Minibinder variants against the inactive ADP-ribosyltransferase ARH2

The target is the inactive ADP-ribosyltransferase ARH2 from Euteleosteomorpha, or possibly one domain of it. The site is a mostly helical surface where aromatic side chains lie among charged ones.

Target sequence: MEKFKAAMVLGAVGDALGYKKGRWESCTSGKKIQEELASLGGLESLTLDPENWPLSDAVLMHMTTAEALITDYWCLEDLYREAVRLYVEAMVSLQGRAPDPATVEPCVHLKPHNFLLAWHTPFNEKGSGFGAAAKAMCVGMRYWQPERLDNLVEVSIEIGRMTHNHPTGFLGSLTTALFASFAIQGKPLVTWGRELMKVIPRAEEFCKKTIRHMAEYQENWFYFEAKWQFYLEEREIDKDGNNKPSFPDAYDAEETDKMYKRWSSEGRAGRRGHDAPMIAYDALLAAGGDWAELCKRAMFHGGESEATGLIAGCLYGLMNGINQVPLNLYRDLDKREHLEELGEALYKAASAEKCTEK

Starting minibinder, 75 residues: DDDDERFFQVLERMFLKKVRKMNGEDPDDDDDDDLDLLDNPDFKKWFREKSKNFPSKGLPIEELAKEFKKKFRRR

Predicted starting complex, target first:
């Protein structure tokens, strides 16, 4: 229970740090971010209050996904109808607050008044953004048990593709859900990437059975797998038994920015469903369990640092709890009590869940 | 550049693995034949031409597998 609460809170802490009211989100230099942090007195001197350290729209979407997952749904279709209703409500709540178009635009095709097709959105060639990945860790918390892998795969894909109907997008939601499950199971961090690669064929099989967008998916599926295989080979962790990740000798802020851009398709790191979870994962590997080092790599870099911070902070909380994180980072955090309530409710729902019959 | 070459080598290996799977073969079973193709300049030129716009455009694996069979695995 405490690790589920820590996941929700530390995900939001990571988002707030990477975001810094848009200032650090828009900065393309991790070195400049870290220099500015030093001028503020370092991590131990910050007070993350709602006025100066608001949460990005990505946290709202993750919390909204969690709200759907804690309801008493009879079947997965009822879950998806509830998720659609809640996402649309969340979009209404953003009116007049200059919402990020990358948050709002994925939701325009949701059909909350169509009982049969509420979550059936068109294939979207632009649906490869990080938003699916960033909202899906709670799916893996809800369905973390090894015997519930089929539910994890199906739910993460449907939750992802209802807003990001492109394999690069919704395979990102599978990835962050699966990593959350691996964290809860206590699987060694170094194995997560190659275990993801073993699950992707099951996801492909599920998509074929739903008989939606088969031609578009077949054309676009290979990219995600290719990028992840390349990354795992570069780190020398693609094969079973290879448990010592290969890092640059001087893996500083400038080298970090350079490496993260190499995995991007468009030069800005962390914008897509494939590289946001990859950056978070690499940051966790390189940090070796140290919270301050994780912050430098996942939250203080020149890419989409709010998204990678959210993912990494959530996964860190599932692995480690909150005890090693300085209290000043979450004492005054926006929505802290609600985040803790969602974490508790997710734990109770996952623990009380009877084996679903398909 | 050198990173681009490494990435295309990953693409080549993964393509051949998918072709074996689509043919009902063990994707891990036939490494010697794959090693011959991975060093075959005609295969590398063909695959690099077909994948030159990747990732900006998708890669239609099933259509490429059919063309591959006609060019390199004639039966």
């Amino acid at each position: 229970m405490e690790k589920f609460k820590a996941a929700m809170v530390l995900g939001a802490v990571g988002d707030a740090l990477g975001y810094k009211k848009g200032r650090w989100e828009s900065c393309t230099s991790g070195k400049k971010i870290q220099e500015e942090l030093a001028s503020l007195g370092g991590l131990e001197s910050l007070t993350l209050d709602p006025e100066n350290w608001p949460l990005s729209d990505a946290v709202l979407m993750h919390m909204t996904t969690a709200e759907a997952l804690i309801t008493d749904y009879w079947c997965l279709e009822d879950l998806y109808r509830e998720a659609v209703r809640l996402y649309v409500e969340a979009m209404v709540s953003l009116q007049g607050r200059a919402p990020d178009p990358a948050t709002v635009e994925p939701c325009v095709h949701l059909k909350p008044h169509n009982f049969l097709l509420a979550w059936h959105t068109p294939f979207n060639e632009k649906g490869s953004g990080f938003g699916a990945a960033a909202k899906a860790m709670c799916v893996g918390m809800r369905y973390w048990q090894p015997e519930r892998l089929d539910n994890l795969v199906e739910v993460s894909i449907e939750i992802g593709r209802m807003t990001h109907n492109h394999p690069t997008g919704f395979l990102g939601s599978l990835t962050t859900a699966l990593f959350a499950s691996f964290a809860i199971q206590g699987k060694p961090l170094v194995t997560w990437g190659r275990e993801l690669m073993k699950v992707i064929p099951r996801a492909e099989e599920f998509c074929k059975k739903t008989i939606r967008h088969m031609a578009e998916y077949q054309e676009n599926w290979f990219y995600f797998e290719a990028k992840w295989q390349f990354y795992l080979e570069e780190r020398e962790i693609d094969k079973d038994g290879n448990n010592k990740p290969s890092f640059p000798d001087a893996y500083d802020a400038e080298e970090t920015d350079k490496m993260y851009k190499r995995w991007s398709s468009e030069g800005r790191a962390g914008r897509r469903g494939h590289d946001a979870p990859m950056i978070a994962y690499d940051a966790l590997l390189a940090a070796g369990g140290d919270w301050a080092e994780l912050c430098k790599r996942a939250m203080f870099h020149g890419g989409e640092s709010e998204a990678t911070g959210l993912i990494a902070g959530c996964l860190y909380g599932l692995m480690n709890g909150i005890n090693q994180v300085p209290l000043n980072l979450y004492r005054d955090l926006d929505k802290r009590e609600h985040l803790e309530e969602l974490g508790e409710a997710l734990y109770k729902a996952a623990s009380a869940e009877k084996c679903t019959e398909k | 550049d050198d990173d681009d070459e490494r990435f295309f080598q990953v693409l080549e290996r993964m393509f051949l693995k998918k072709v074996r799977k689509m043919n009902g073969e063990d994707p891990d079973d036939d490494d010697d034949d794959d090693l011959d193709l991975l060093d075959n300049p005609d295969f590398k030129k063909w695959f690099r031409e077909k994948s030159k716009n990747f990732p900006s455009k998708g890669l239609p694996i099933e259509e490429l597998a059919k063309e591959f069979k006609k060019k390199f695995r004639r039966r």

On the target, the site spans Q218 to E234 and also takes in R262 and S265. The binder meets it mainly with helix 1, the loop after helix 3 and the start of helix 4. All structures and outcomes here are computed predictions, not measurements. Mutations are always in the binder, and each variant is compared with the parent sequence, meaning the best design up to that point.

D3I/F54L against the parent sequence gives a predicted binding advantage to the variant. Binder D3, in the N-terminal loop, forms a salt bridge with target R262 but lies near the like-charged E234. I3 instead rests against target F230 and R262, so relief of repulsion and added nonpolar contact may both help. At loop position 54, leucine keeps target Y223 and lets go of F222. Binder L11, P55 and P60 also pick up target A226, S265 and E219, respectively. The two mutations cannot be credited separately, and both carry forward.

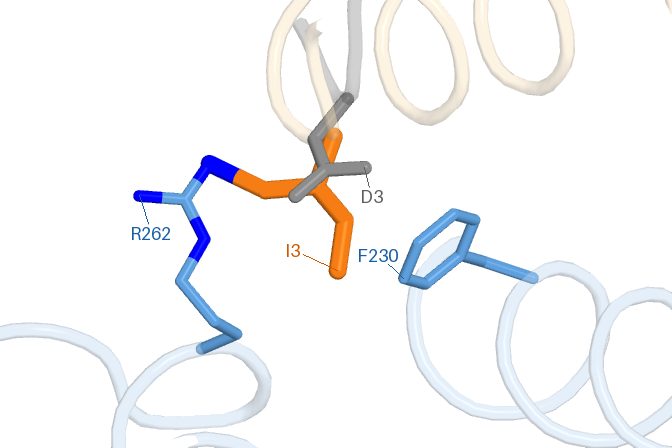
D3I beside target F230 and R262, with the old side chain in gray, the new one in orange and target residues in blue. Dashes in these pictures mark polar contacts in a single prediction; only those that persist from model to model count as bonds in the text.

In terms of predicted binding, R6K/L11I/F47L is an improvement over the parent sequence. In helix 1, R6 has come to pair with target E234, whereas K6 only grazes F230 and R262. I11 keeps target F222 but loses A226, and position 47 in helix 3 has no lasting contact with the target. Binder F7 gains target Y223, while I3 slips off F230. These contacts do not readily explain the gain. All three mutations are kept.

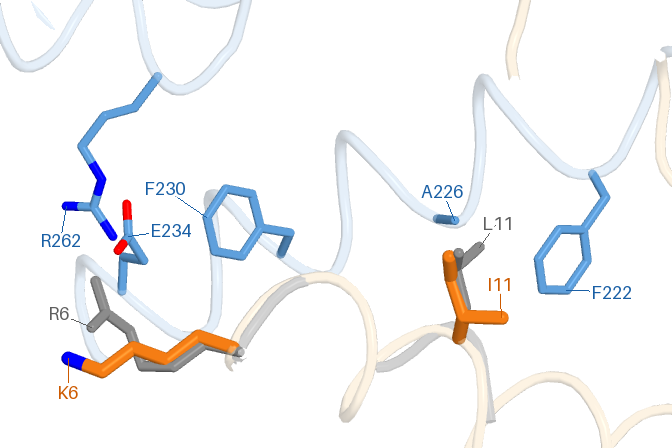
R6K and L11I with target F222, A226, F230, E234 and R262.

F7Y/L59F is flagged as a possible no-op for predicted affinity. Y7 in helix 1 still lies against target A226, K227 and F230, though no longer Y223. F59 preserves the loop's contact with target F222 and its backbone hydrogen bond to E219. Both swaps seem to retain enough of the original packing, and the parent sequence stays.

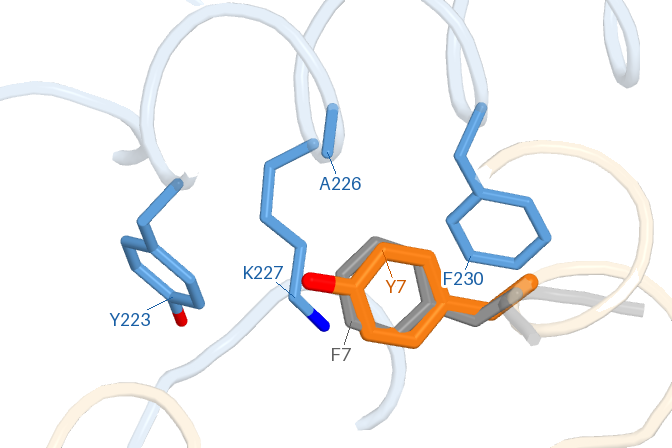
F7Y with target Y223, A226, K227 and F230.

M14Y/E62A produces much weaker predicted binding and is dropped. M14 in helix 1 nestles among target F222, E225, A226 and Q229. Tyrosine reaches target M197 and hydrogen-bonds to E225 but loses A226, suggesting that a rigid ring fits here less well than flexible methionine. A62 in helix 4 still touches target Q218, although removing the glutamate could also contribute.

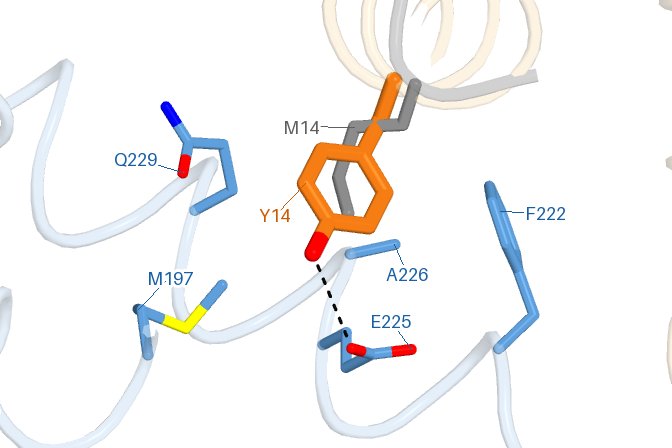
M14Y with target M197, F222, E225, A226 and Q229.

Set against the parent sequence, the I3D/K6E variant has inferior predicted binding. By now neither isoleucine nor aspartate at position 3 holds a steady contact. E6 forms a salt bridge with target R262, which K6 only brushes, and binder D1 and D2 gain hydrogen bonds to target R262 and Y223. The added contacts do not account for the loss; one possibility is that more negative charge is unwelcome near a glutamate-rich site. Neither mutation is kept.

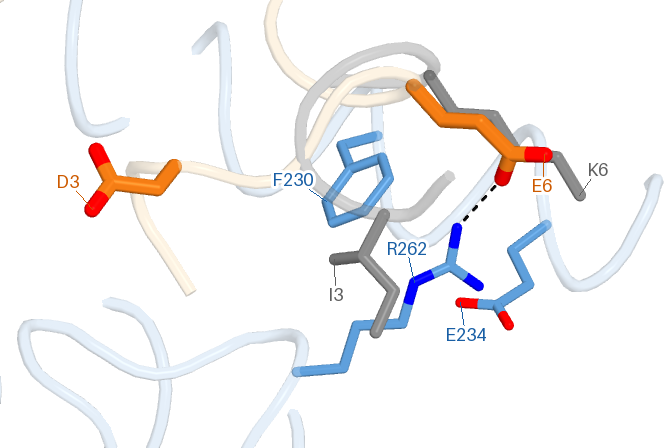
K6E and I3D with target F230, E234 and R262.

Binding-wise, the D30F/S51V variant is predicted to be improved. Neither loop position 30 nor position 51 in helix 3 engages the target, before or after, so contacts offer no explanation. The more hydrophobic side chains might act through the binder's own fold. Both join the parent sequence.

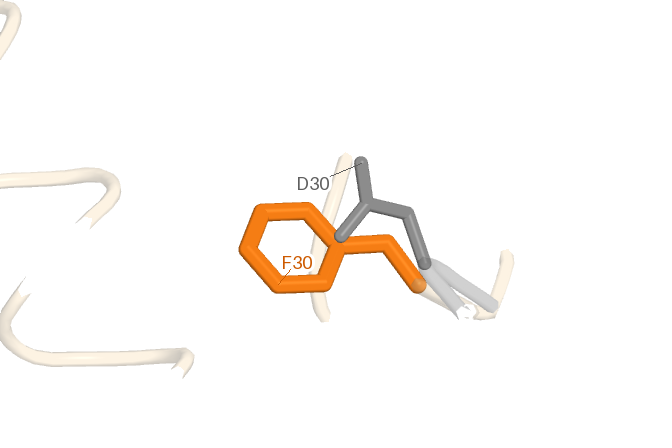
D30F, with no target residue near enough to draw.

E12M/D29K/I61V versus the parent sequence is a tie in predicted binding. Position 12 in helix 1 and loop position 29 are off the interface. In helix 4, valine meets target F222 as isoleucine does, so the extra carbon appears dispensable. The parent sequence is retained.

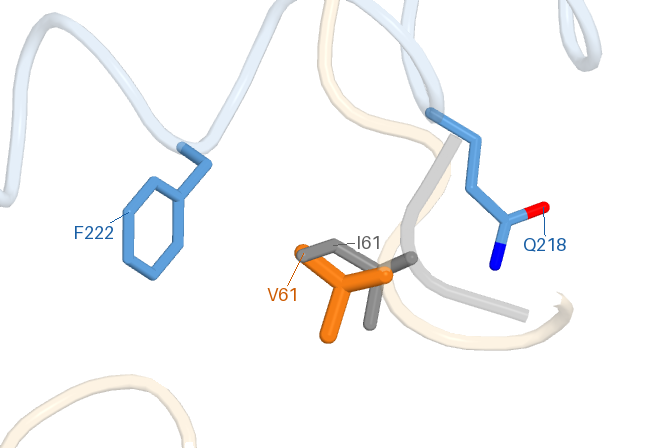
I61V with target Q218 and F222.

For computed binding, L35Y/D42E is neither a gain nor a loss. These positions, in helices 2 and 3, make no persistent contact with the target in either form. The mutations are left behind.

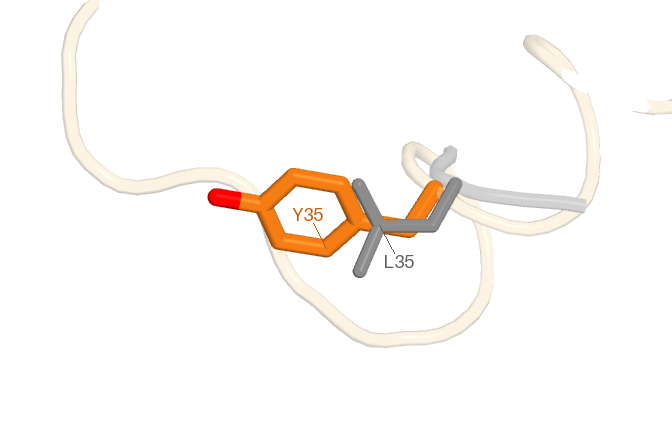
L35Y, with no target residue within drawing range.

I11L/E12L/I61P is flagged for a predicted loss of affinity and is discarded. L11 still touches target F222, and L12 stays off the interface. P61 leaves target F222 for Q218 and E219. Binder K18 loses both F222 and its salt bridge to E225, and M14 loses Q229, although K6 and V10 gain target F230 and A226. Since valine is tolerated at 61, poorer coverage of F222 with proline is a plausible cause, but it is not tested alone.

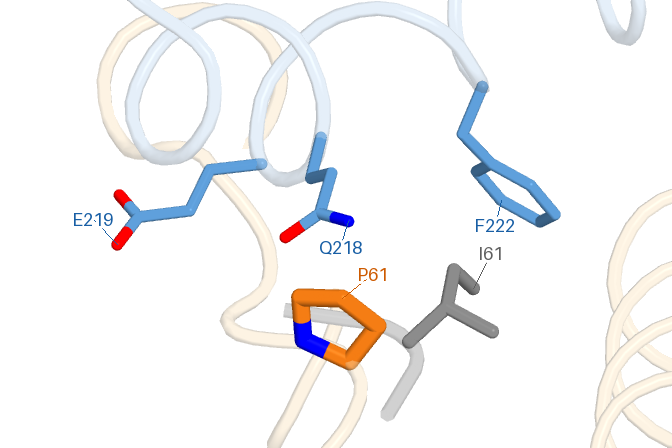
I61P with target Q218, E219 and F222.

What F15Y/K18F/E62D produces is weaker modelled binding. K18 in helix 1 lies along target F222 and pairs its charge with E225, and phenylalanine does neither. Nearby position 15 only skims F222 with either ring. The shorter D62 scarcely reaches target Q218, and binder I61 shifts from F222 to Q218. Losing the lysine's double role may matter, though the effects are not separated. The parent sequence stands.

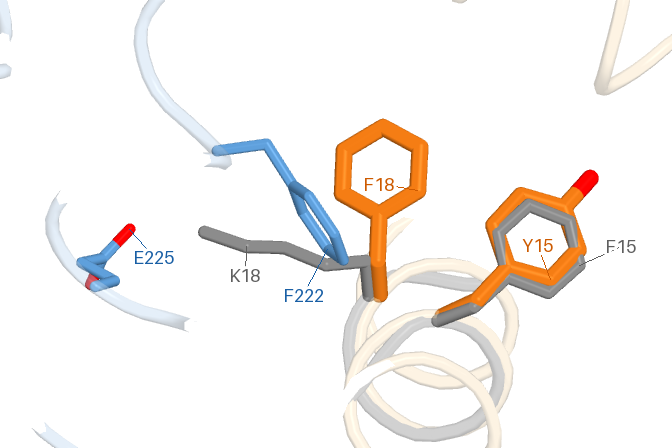
K18F and F15Y with target F222 and E225.

Compared with the parent sequence, M22L/I61V is indistinguishable in predicted binding. Position 22, late in helix 1, has no stable target contact with either side chain, and V61 again holds on to target F222. Neither mutation is adopted.

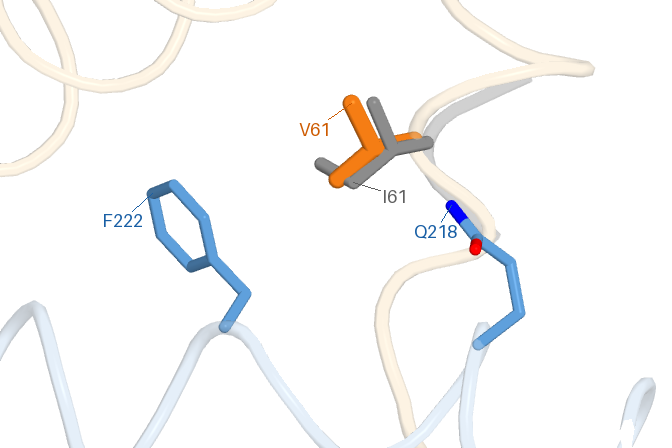
I61V beside target Q218 and F222.

Binding of the K44Q/I61V variant is computed to be unchanged. The charge removed from helix 3 has no partner on the target, and valine maintains the contact with target F222. The variant is set aside.

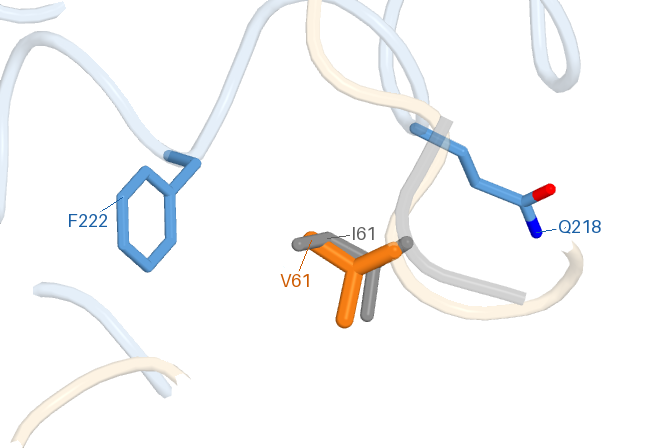
I61V shown with Q218 and F222 of the target.

E5P/E12M and the parent sequence come out level in predicted binding. Neither helix 1 position steadily contacts the target. Proline often disrupts helices but may be tolerated here because position 5 is at the helix's beginning. The mutations are not carried forward.

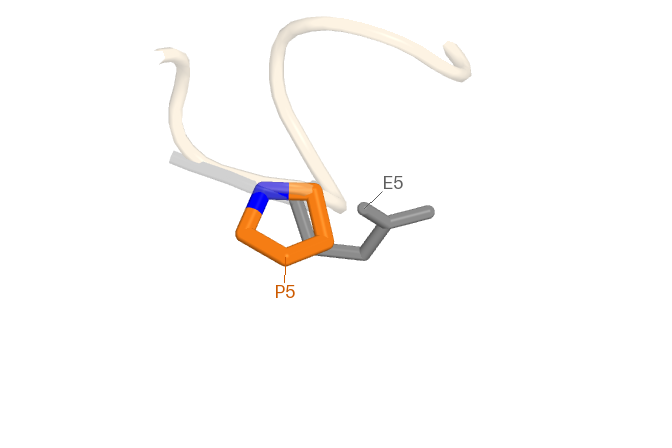
E5P, with no target residue close enough to show.

In terms of predicted binding, D4Y/V10I/P55Q is a large step backward. Y4 gives up the salt bridge between the binder's loop residue D4 and target R262. I10 in helix 1 adds target E233 to valine's contacts with Q229 and F230. Q55 keeps target Y223, reaches S265 and hydrogen-bonds to E266. Meanwhile binder I3 gains R262 and F7 loses Y223. The missing salt bridge, crowding at position 10 or a looser loop without proline could each be responsible, and all three mutations are dropped.

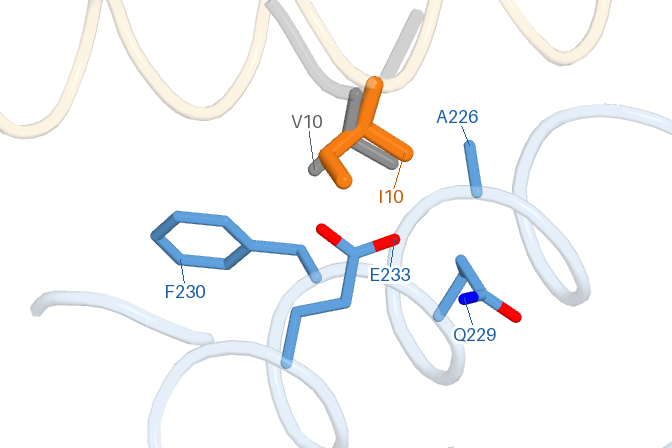
V10I with target A226, Q229, F230 and E233.

The prediction flags K44Q/N53D/I61V as possibly neutral for affinity. Both helix 3 positions remain off the interface, V61 keeps target F222, and binder E62 gains a hydrogen bond to target Q218 with no evident benefit. The parent sequence remains in place.

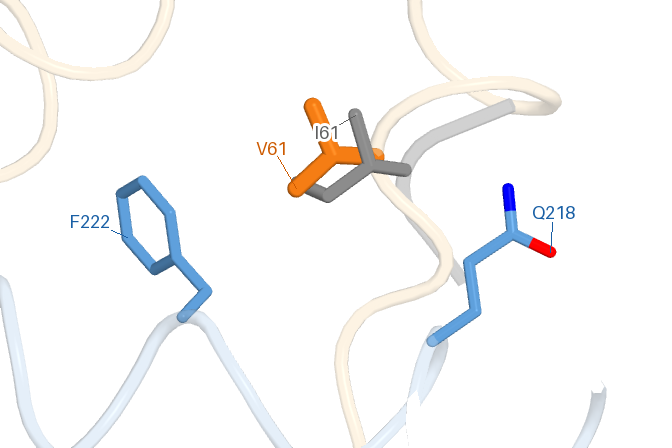
I61V near target Q218 and F222.

K45A/I61V leaves predicted binding essentially unaltered and is not adopted. Trimming K45 in helix 3 removes no lasting target contact. V61 still meets target F222, and the hydrogen bond from binder E62 to target Q218 appears again.

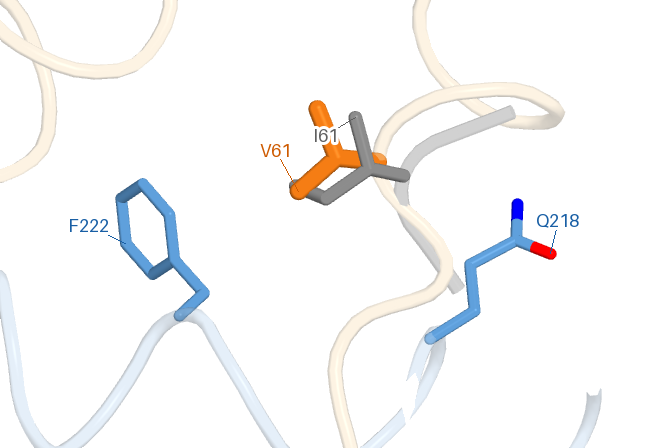
I61V alongside target Q218 and F222.

Set against the parent sequence, K44Q/N53D shows about the same computed binding. Neither helix 3 residue engages the target before or after. The outcome matches that of the same pair with I61V, which supports reading that mutation as neutral. The parent sequence is kept.

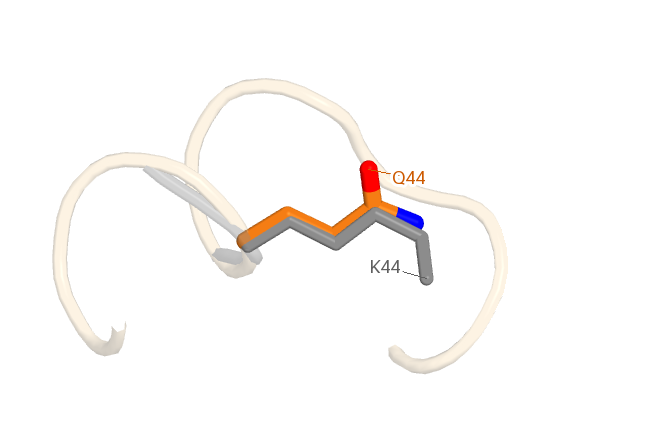
K44Q, with no target residue near enough to appear.

The best design overall carries D3I/R6K/L11I/D30F/F47L/S51V/F54L. It is predicted to bind far better than the starting design, and its interface is modelled with confidence.

Final sequence: DDIDEKFFQVIERMFLKKVRKMNGEDPDDFDDDDLDLLDNPDFKKWLREKVKNLPSKGLPIEELAKEFKKKFRRR

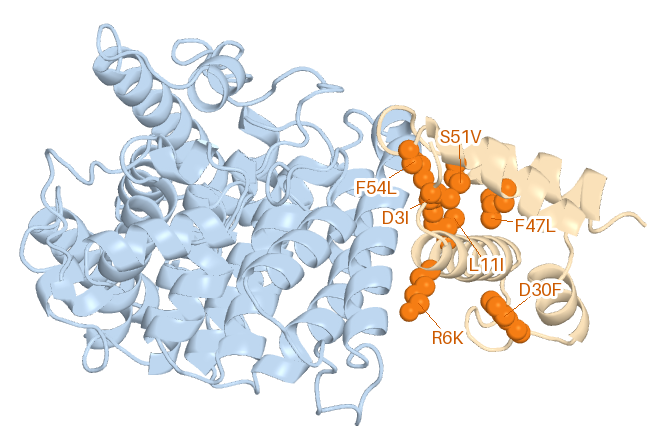
The final complex, with the target in pale blue, the binder in pale orange and side chains that differ from the start as orange spheres.

The predictions favor a binder that covers target F222, Y223, A226 and F230 with nonpolar side chains. Helix 1 supplies an aromatic ring at 7, compact aliphatic residues at 10 and 11, and flexible methionine at 14. Binder P55 rests on target Y223, while leucine or phenylalanine at 59 and isoleucine or valine at 61 enclose F222, beside a backbone hydrogen bond from 59 to target E219. Around this patch, binder D4, R13 and K18 pair with target R262, E233 and E225, respectively, and E62 meets Q218.

The changes to avoid, each seen only in combination, include tyrosine at 14, phenylalanine at 18, proline at 61, acids at 3 and 6, and the D4Y/V10I/P55Q set. New hydrogen bonds alone do not signal better predicted binding. Most mutations away from the interface make little difference, though the predictions do favor the hydrophobic pair F30 and V51.